# Mutations at the interface of a minibinder and a nucleotidyltransferase family protein

The target is a nucleotidyltransferase family protein from Planctomycetota.

Target sequence: MRSYAIVPAAGQSVRMGRPKLLLPYRGTVLLRHVLDAWLASRVDHVVVVVWPGGTEIARMVTQSGATAAIPASAPREMKESVCHGLAHVATHFEPTEADVWLLGPADMPGLQACTIDSVLEESRREAGKIVVPVYRGRRGHPVAFPWSVAAATAELAVGEGVNVLLGRHRVHEVAVRDATVLDDLDTPEDYERLQRGG

Starting minibinder sequence: SRRRKREEQERLIKLVKEVLEELFEYAKELDIAEKKLEKMPDSEDAREMLKEVRDEKRDVSEFIDIFEEIIRKEERELRRQ

Computed backbone of the complex, before any changes:
Amino acid sequence: MRSYAIVPAAGQSVRMGRPKLLLPYRGTVLLRHVLDAWLASRVDHVVVVVWPGGTEIARMVTQSGATAAIPASAPREMKESVCHGLAHVATHFEPTEADVWLLGPADMPGLQACTIDSVLEESRREAGKIVVPVYRGRRGHPVAFPWSVAAATAELAVGEGVNVLLGRHRVHEVAVRDATVLDDLDTPEDYERLQRGG
Amino acid sequence: SRRRKREEQERLIKLVKEVLEELFEYAKELDIAEKKLEKMPDSEDAREMLKEVRDEKRDVSEFIDIFEEIIRKEERELRRQ
Repeated sequence: MRSYAIVPAAGQSVRMGRPKLLLPYRGTVLLRHVLDAWLASRVDHVVVVVWPGGTEIARMVTQSGATAAIPASAPREMKESVCHGLAHVATHFEPTEADVWLLGPADMPGLQACTIDSVLEESRREAGKIVVPVYRGRRGHPVAFPWSVAAATAELAVGEGVNVLLGRHRVHEVAVRDATVLDDLDTPEDYERLQRGG
Repeated sequence: SRRRKREEQERLIKLVKEVLEELFEYAKELDIAEKKLEKMPDSEDAREMLKEVRDEKRDVSEFIDIFEEIIRKEERELRRQ
């Protein structure tokens, strides 16, 4: 079983996505911490989807040891970014039905490599199921998908997010004690909290 | 080398300035949306949407301030070489 992390960092930022990646956090930018957690995990490959013209971000990604995938045009929503990353994996790595992919949101700098590894290990035990971490009854990230589910992302209707797949496929929930599976950076208050908690 | 670190810092500043321009445009869009919602008939839905826009305006304004301070700090450090 090989595993592929898809980090959707592409998009035209009228909604704060791109600015957040550049926020200073513990001596570097927020995106570097996201990458460092994934690269420290047991995931075999990390693919970051970077917007067209994001040359400096793509350079940062490549220098860290991850793969930068750059679509020809800016994705309009997260699922288009995810689809591009999955197409890159399909073309360059020829994954099998025994393989898995993981959704790693770019706005979750607190995710821990050990939690990523726990989700990955449960996906080995629960073959053919989507594996999702749960903290105190709430589903979080990262989510692991069987490779057979990759094609379903391209079939999502306009306005449907990747989360819709959890209602259409078999799901295994993994109880975790790590609250960071729920911690996305959305507001300045979130950013201040993350700096103090560090 | 110091030259490579300086060049990387200059590239980061340029990138942050580009992102700041996008945030300023988003703030203008939020201003327009707020004014449109203020002219709508009063309803629970209109009040909720207005609150969401005002919250987002506040968040965008605070992030703009953060990035402007980052730029000022980084440019000062560049001048010191």

All structures and outcomes described here are computed predictions of the binding interface, not experimental measurements.

## The central hydrophobic surface and its rim

According to the prediction, the E62M+F63E variant binds the target far worse than the starting design, which remains the current lead. In the lead, binder F63 lies against target M16, L23, T187 and P188, and binder E62 touches target P188. The variant has no reliable placement. Putting a charge on this largely nonpolar patch is a plausible cause, although the mutations are not tested separately.

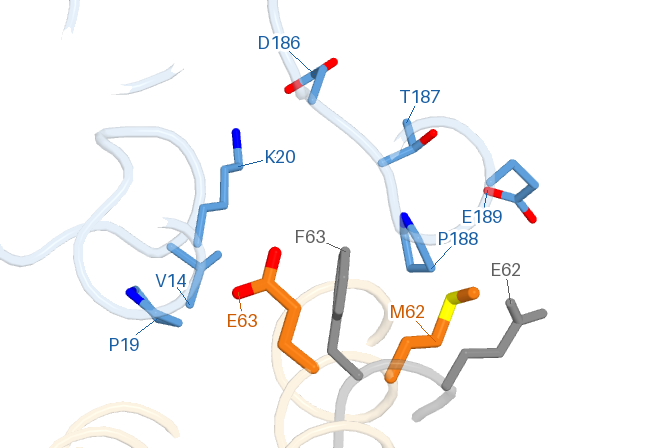
E62M+F63E near target P19, K20, T187 and P188, with old side chains in gray, new ones in orange and target residues in blue. Each close-up shows one of several predicted models, with close polar atoms joined by dashes; some don't hold up in repeat predictions, and the text doesn't count them.

Put simply, F67Y+E75R is predicted to make the binder hold the target less tightly. Binder F67 rests on target P19, L22 and L23, whereas E75 has no lasting contact. Tyrosine adds a hydroxyl that needs a partner if buried, but the variant's position is too uncertain to show whether it finds one.

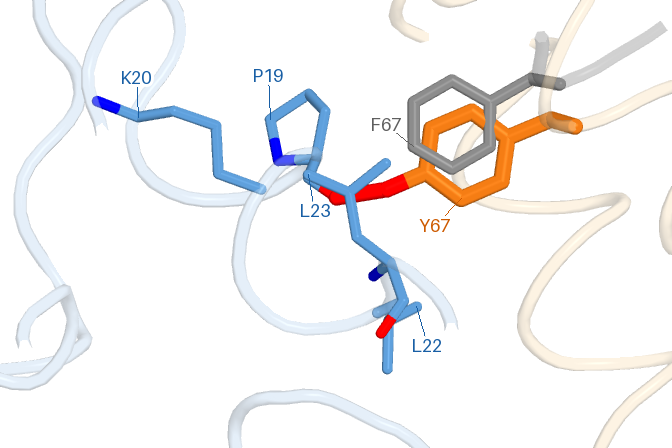
F67Y with target P19, K20, L22 and L23.

It seems from the model that L23E+E62R, placed in the current lead, is unfavorable to binding. Binder R62 keeps the contact with target P188 and gains salt bridges to target E189 and E192. However, binder E23 now sets a carboxylate against target P19 in place of leucine, and binder D59 comes close to the like-charged target E189. These costs may outweigh the new ion pairs.

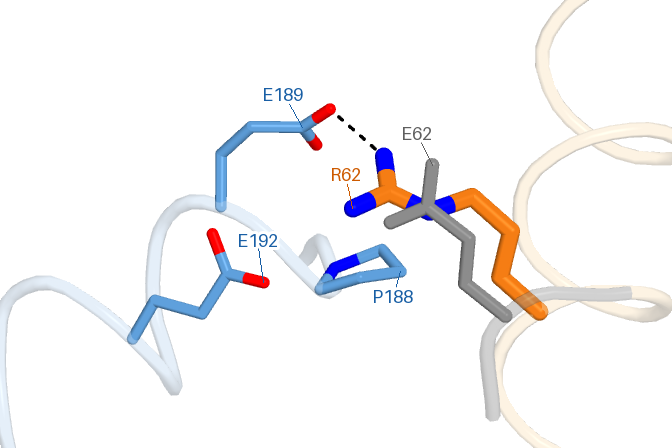
E62R with target P188, E189 and E192.

With E22Q+I66W, the binder is predicted to bind much less tightly. In the lead, binder E22 forms a salt bridge with target R18, and binder I66 leans on target Y191. Glutamine gives up the charge and tryptophan demands much more room. Either could explain why no clear binding mode emerges.

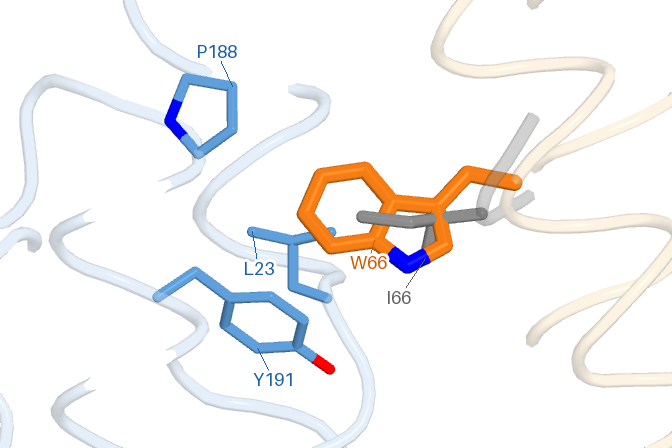
I66W with target L23, P188 and Y191.

With Y26F+I66V installed, the design is expected to be a far inferior binder. Binder Y26, which lies along target R15 and M16, loses its hydroxyl, while position 66 loses a methyl group beside target Y191. The complex cannot be modelled with confidence, so the contacts leave this large effect of two small changes unexplained.

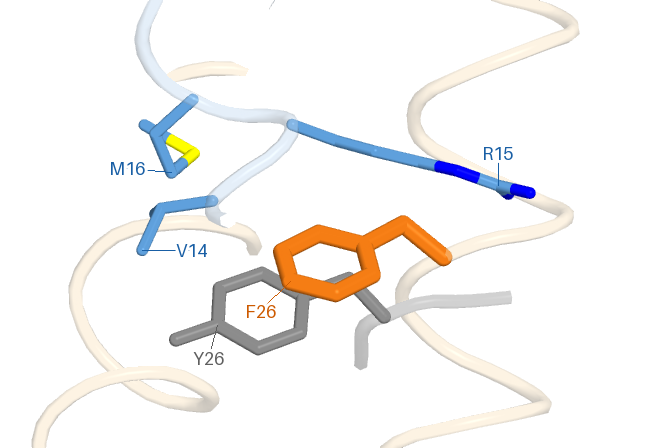
Y26F with target V14, R15 and M16.

## Charged positions and their nonpolar neighbors

According to the prediction, the R11A+E62K variant binds about as well as the current lead, which is retained. Alanine removes binder R11's salt bridge to target E56, but also its unfavorable proximity to target R59. Binder K62 still touches target P188 and pairs with target E189, which binder D59 again approaches. Gains and losses may cancel, or these charges may simply matter little.

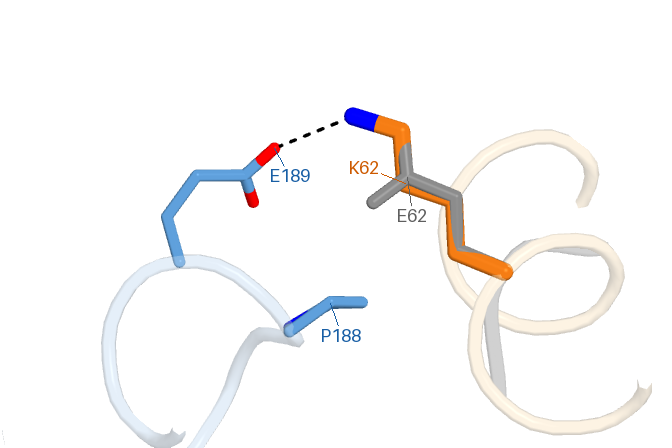
E62K with target P188 and E189.

Put simply, D59Y+E62D weakens predicted binding. Binder D59 originally sits against target T187 and P188, with E62 also on that proline. A bulky ring could crowd this site, and the shorter aspartate could fall short of it, but the model gives no dependable arrangement in which to check either idea.

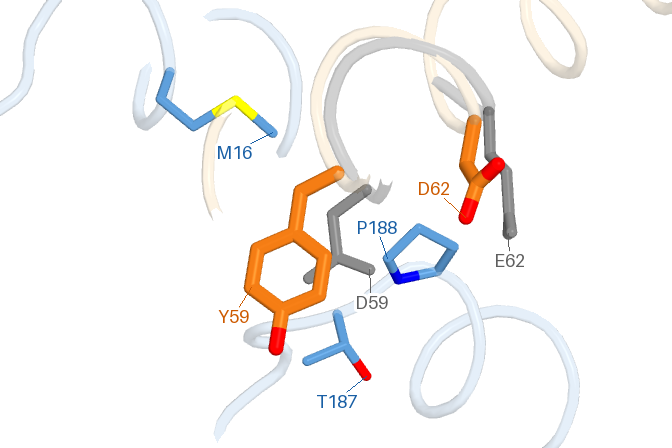
D59Y+E62D with target M16, T187 and P188.

It seems that E22R+F67Y is unfavorable to computed binding. Arginine turns binder E22's attraction to target R18 into a potential repulsion, while tyrosine again alters the ring on target P19, L22 and L23. The variant's placement is uncertain, and the charge reversal makes it hard to judge the tyrosine itself.

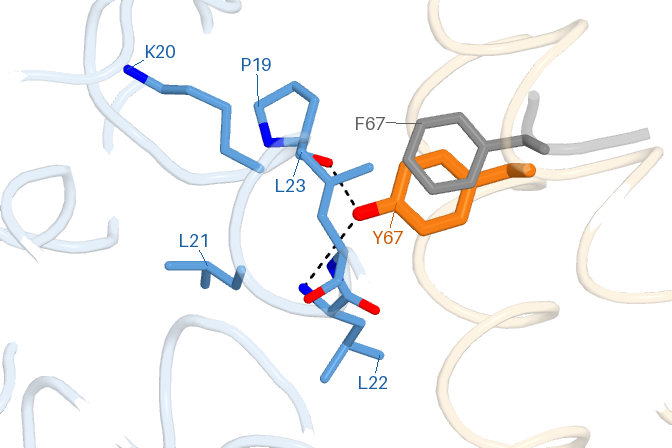
F67Y with target P19, K20, L21, L22 and L23.

With D59S+F63Y, the binder appears in the prediction to bind less tightly. Serine shortens the side chain beside target T187 and P188, and tyrosine adds a hydroxyl to the ring lying between target M16, L23 and P188. No trustworthy complex results. As with F63E, the site may resist added polarity.

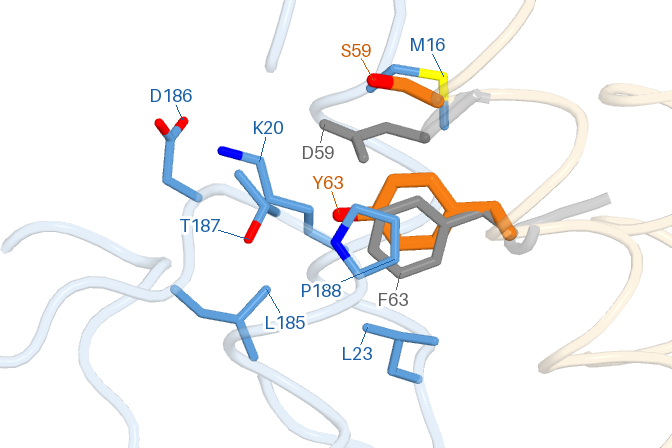
D59S+F63Y with target M16, K20, L23, T187 and P188.

With L23F+E56D installed, the design is predicted to be an inferior binder, and its docking is unresolved. Binder L23 contacts target P19, while binder E56 only grazes target R15 and M16. Together with L23E, this suggests that leucine's size and nonpolar character both suit the proline, though neither substitution is made alone.

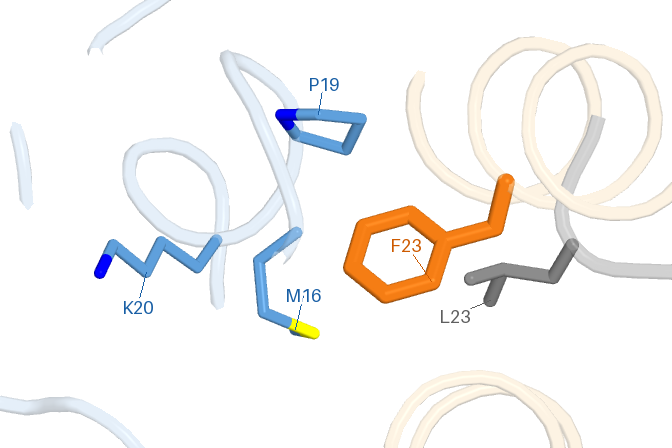
L23F with target M16, P19 and K20.

## The surface from target R15 to Y191

According to the prediction, the I66L+F67Y variant binds far better than the current lead, and it takes over that role. Where isoleucine touched only target Y191, binder L66 also reaches target L23 and P188. Binder Y67 keeps target P19 and L23, gives up L22, and hydrogen bonds to the backbone of P19.

The surrounding contacts shift too. Binder L12 and V16 meet target P24, and binder I70 reaches target Y191, while binder D59 leaves target P188 and binder F63 leaves target L23. Since F67Y appears in two poorer designs, leucine may permit a seating that satisfies the hydroxyl. Those designs carry other mutations, however, so the gain can be credited only to the pair.

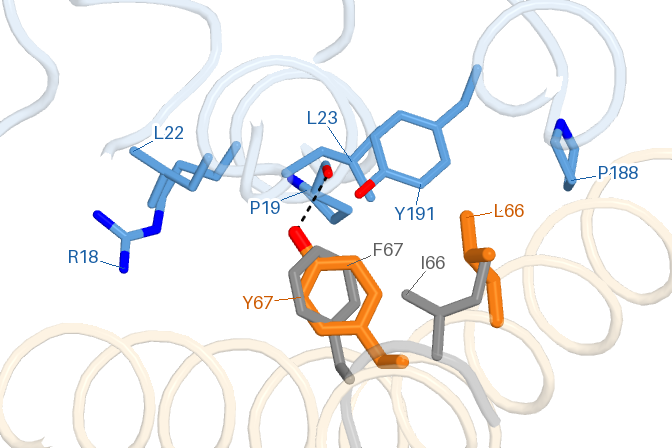
I66L+F67Y with target P19, L22, L23, P188 and Y191.

Put simply, E29P+E56R is expected to make the binder stick far less tightly than the new lead, and the model cannot settle on a complex. Proline removes binder E29's salt bridge with target R15 and is likely to distort the first helix. Binder E56 merely brushes target S13 and M16, but an arginine there could add unwelcome positive charge near target R15.

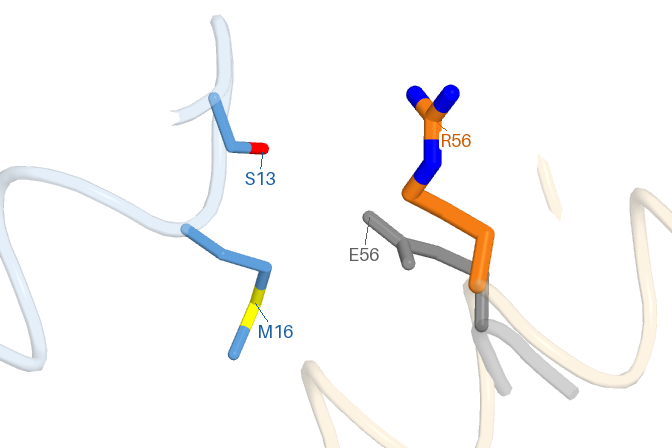
E56R with target S13 and M16, the variant overlaid on the earlier design's pose.

It seems from the prediction that V16I+L66D is strongly unfavorable to binding, with no convincing docked structure. Isoleucine modestly enlarges binder V16 against target P24. Aspartate is the more drastic change, replacing the leucine among target L23, P188 and Y191 with a charge that is probably costly to bury.

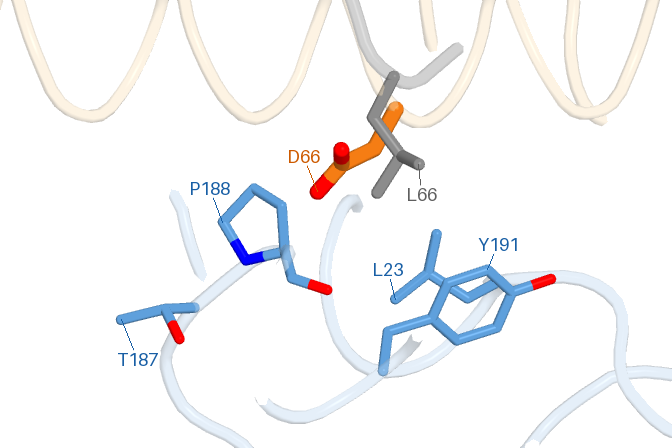
L66D with target L23, T187, P188 and Y191, the variant overlaid on the earlier design's pose.

## Target V29, M16 and the adjoining patches

With L15I+D59S, the binder is predicted to bind more tightly, and this design becomes the current lead. Binder I15 preserves the contact with target L22 and adds target V29, suggesting that its branching fits this nonpolar spot. Binder S59, like the aspartate before it, scarcely meets target M16, but neighboring V60 now rests on that methionine. Either mutation may contribute. D59S also occurs in the poorer F63Y design, so its value is not established independently.

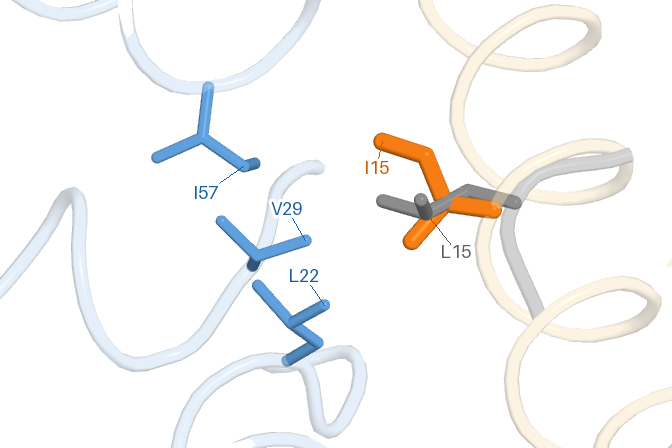
L15I with target L22, V29 and I57.

With Y26D+E69R installed, the design is expected to be an inferior binder. Binder R69, at a position previously without stable contact, forms a salt bridge with target E192. Binder D26, however, abandons target R15 and M16 and only skims target Q12 and S13. Binder L23 and V60 lose target M16, and binder E29 loses its bridge to target R15, although binder V60 and F63 pick up target V14. The aromatic ring may therefore help organize this whole edge.

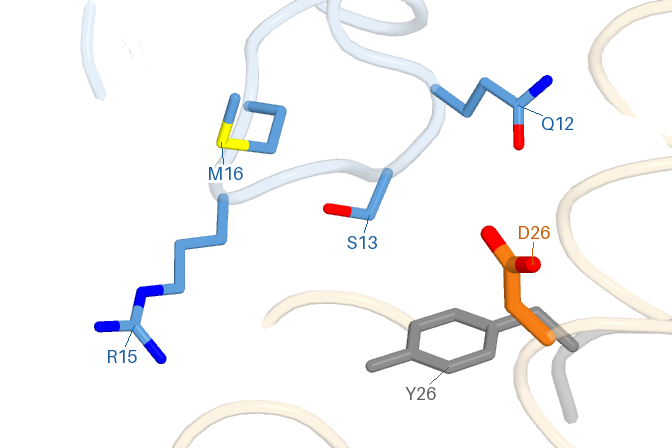
Y26D with target Q12, S13, R15 and M16.

According to the prediction, the I15L+L66I variant binds far worse than the current lead. Both positions revert to their starting residues, putting at risk binder I15's contact with target V29 and binder L66's reach to target L23 and P188. Although Y67 and S59 remain, no reliable pose is found. Because the swaps only exchange isomers, side-chain shape appears to matter beyond hydrophobicity.

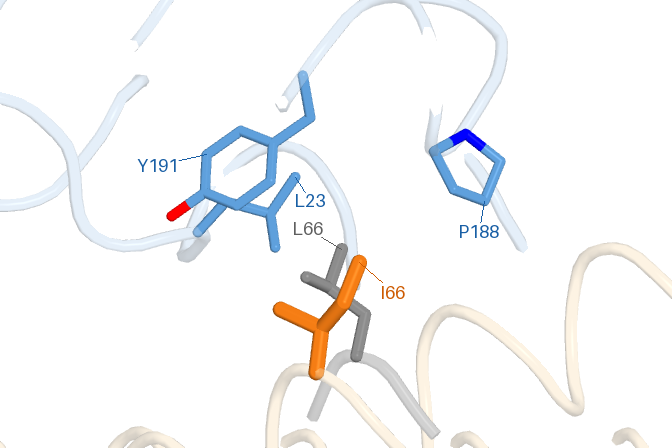
L66I with target L23, P188 and Y191.

Put simply, E25D+Y67A makes predicted binding far weaker and leaves the binder's position undefined. Binder E25 has only a marginal contact with target R15. Alanine at 67, by contrast, removes both the ring against target P19 and L23 and the backbone hydrogen bond, making it the likelier cause.

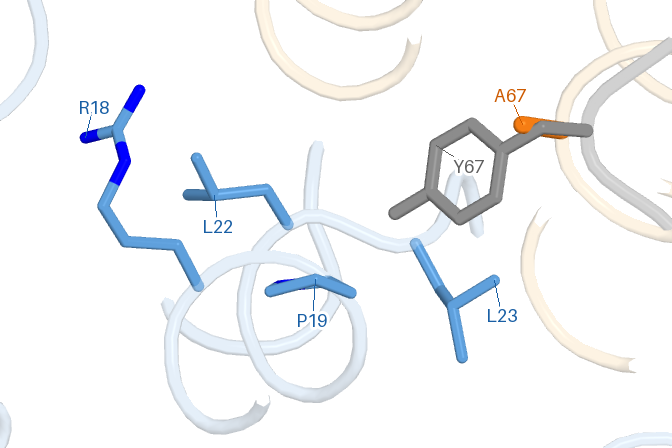
Y67A with target R18, P19, L22 and L23, the variant overlaid on the earlier design's pose.

## What the target wants from a binder

The best design carries L15I+D59S+I66L+F67Y. It is predicted to bind far better than the starting design, and its interface is modelled with confidence.

Final minibinder sequence: SRRRKREEQERLIKIVKEVLEELFEYAKELDIAEKKLEKMPDSEDAREMLKEVRDEKRSVSEFIDLYEEIIRKEERELRRQ

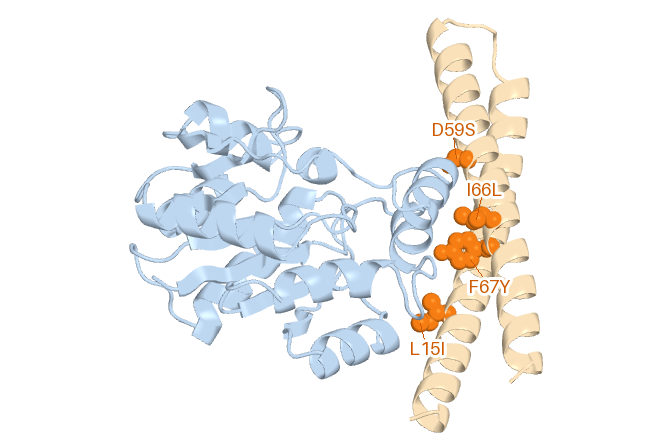
The final complex, with the target in pale blue, the binder in pale orange and side chains that differ from the start as orange spheres.

The predictions favor a closely fitted nonpolar face spanning both binder helices. On the second helix, this means phenylalanine at 63 against target M16, P19 and P188, leucine at 66 among target L23, P188 and Y191, and tyrosine at 67 bonding to the backbone of target P19. Binder V60 and I70 flank this core, with a small serine accommodated at 59.

On the first helix, the favored residues are isoleucine at 15 against target L22 and V29, leucine at 23 on target M16 and P19, and tyrosine at 26 along target R15 and M16. Binder L12, V16 and V19 extend the nonpolar surface, and glutamates at 22 and 29 complement target R18 and R15.

Because the mutations come in pairs, these individual preferences remain inferences. The predictions argue against charges at binder positions 23, 26, 63 and 66, against losing the ring at 67 or the acid at 22, and against proline within the first helix. They also suggest that position 66 is sensitive to both size and branching. New salt bridges to target E189 or E192 bring no net predicted gain in any design that forms them, and are unlikely to replace good packing.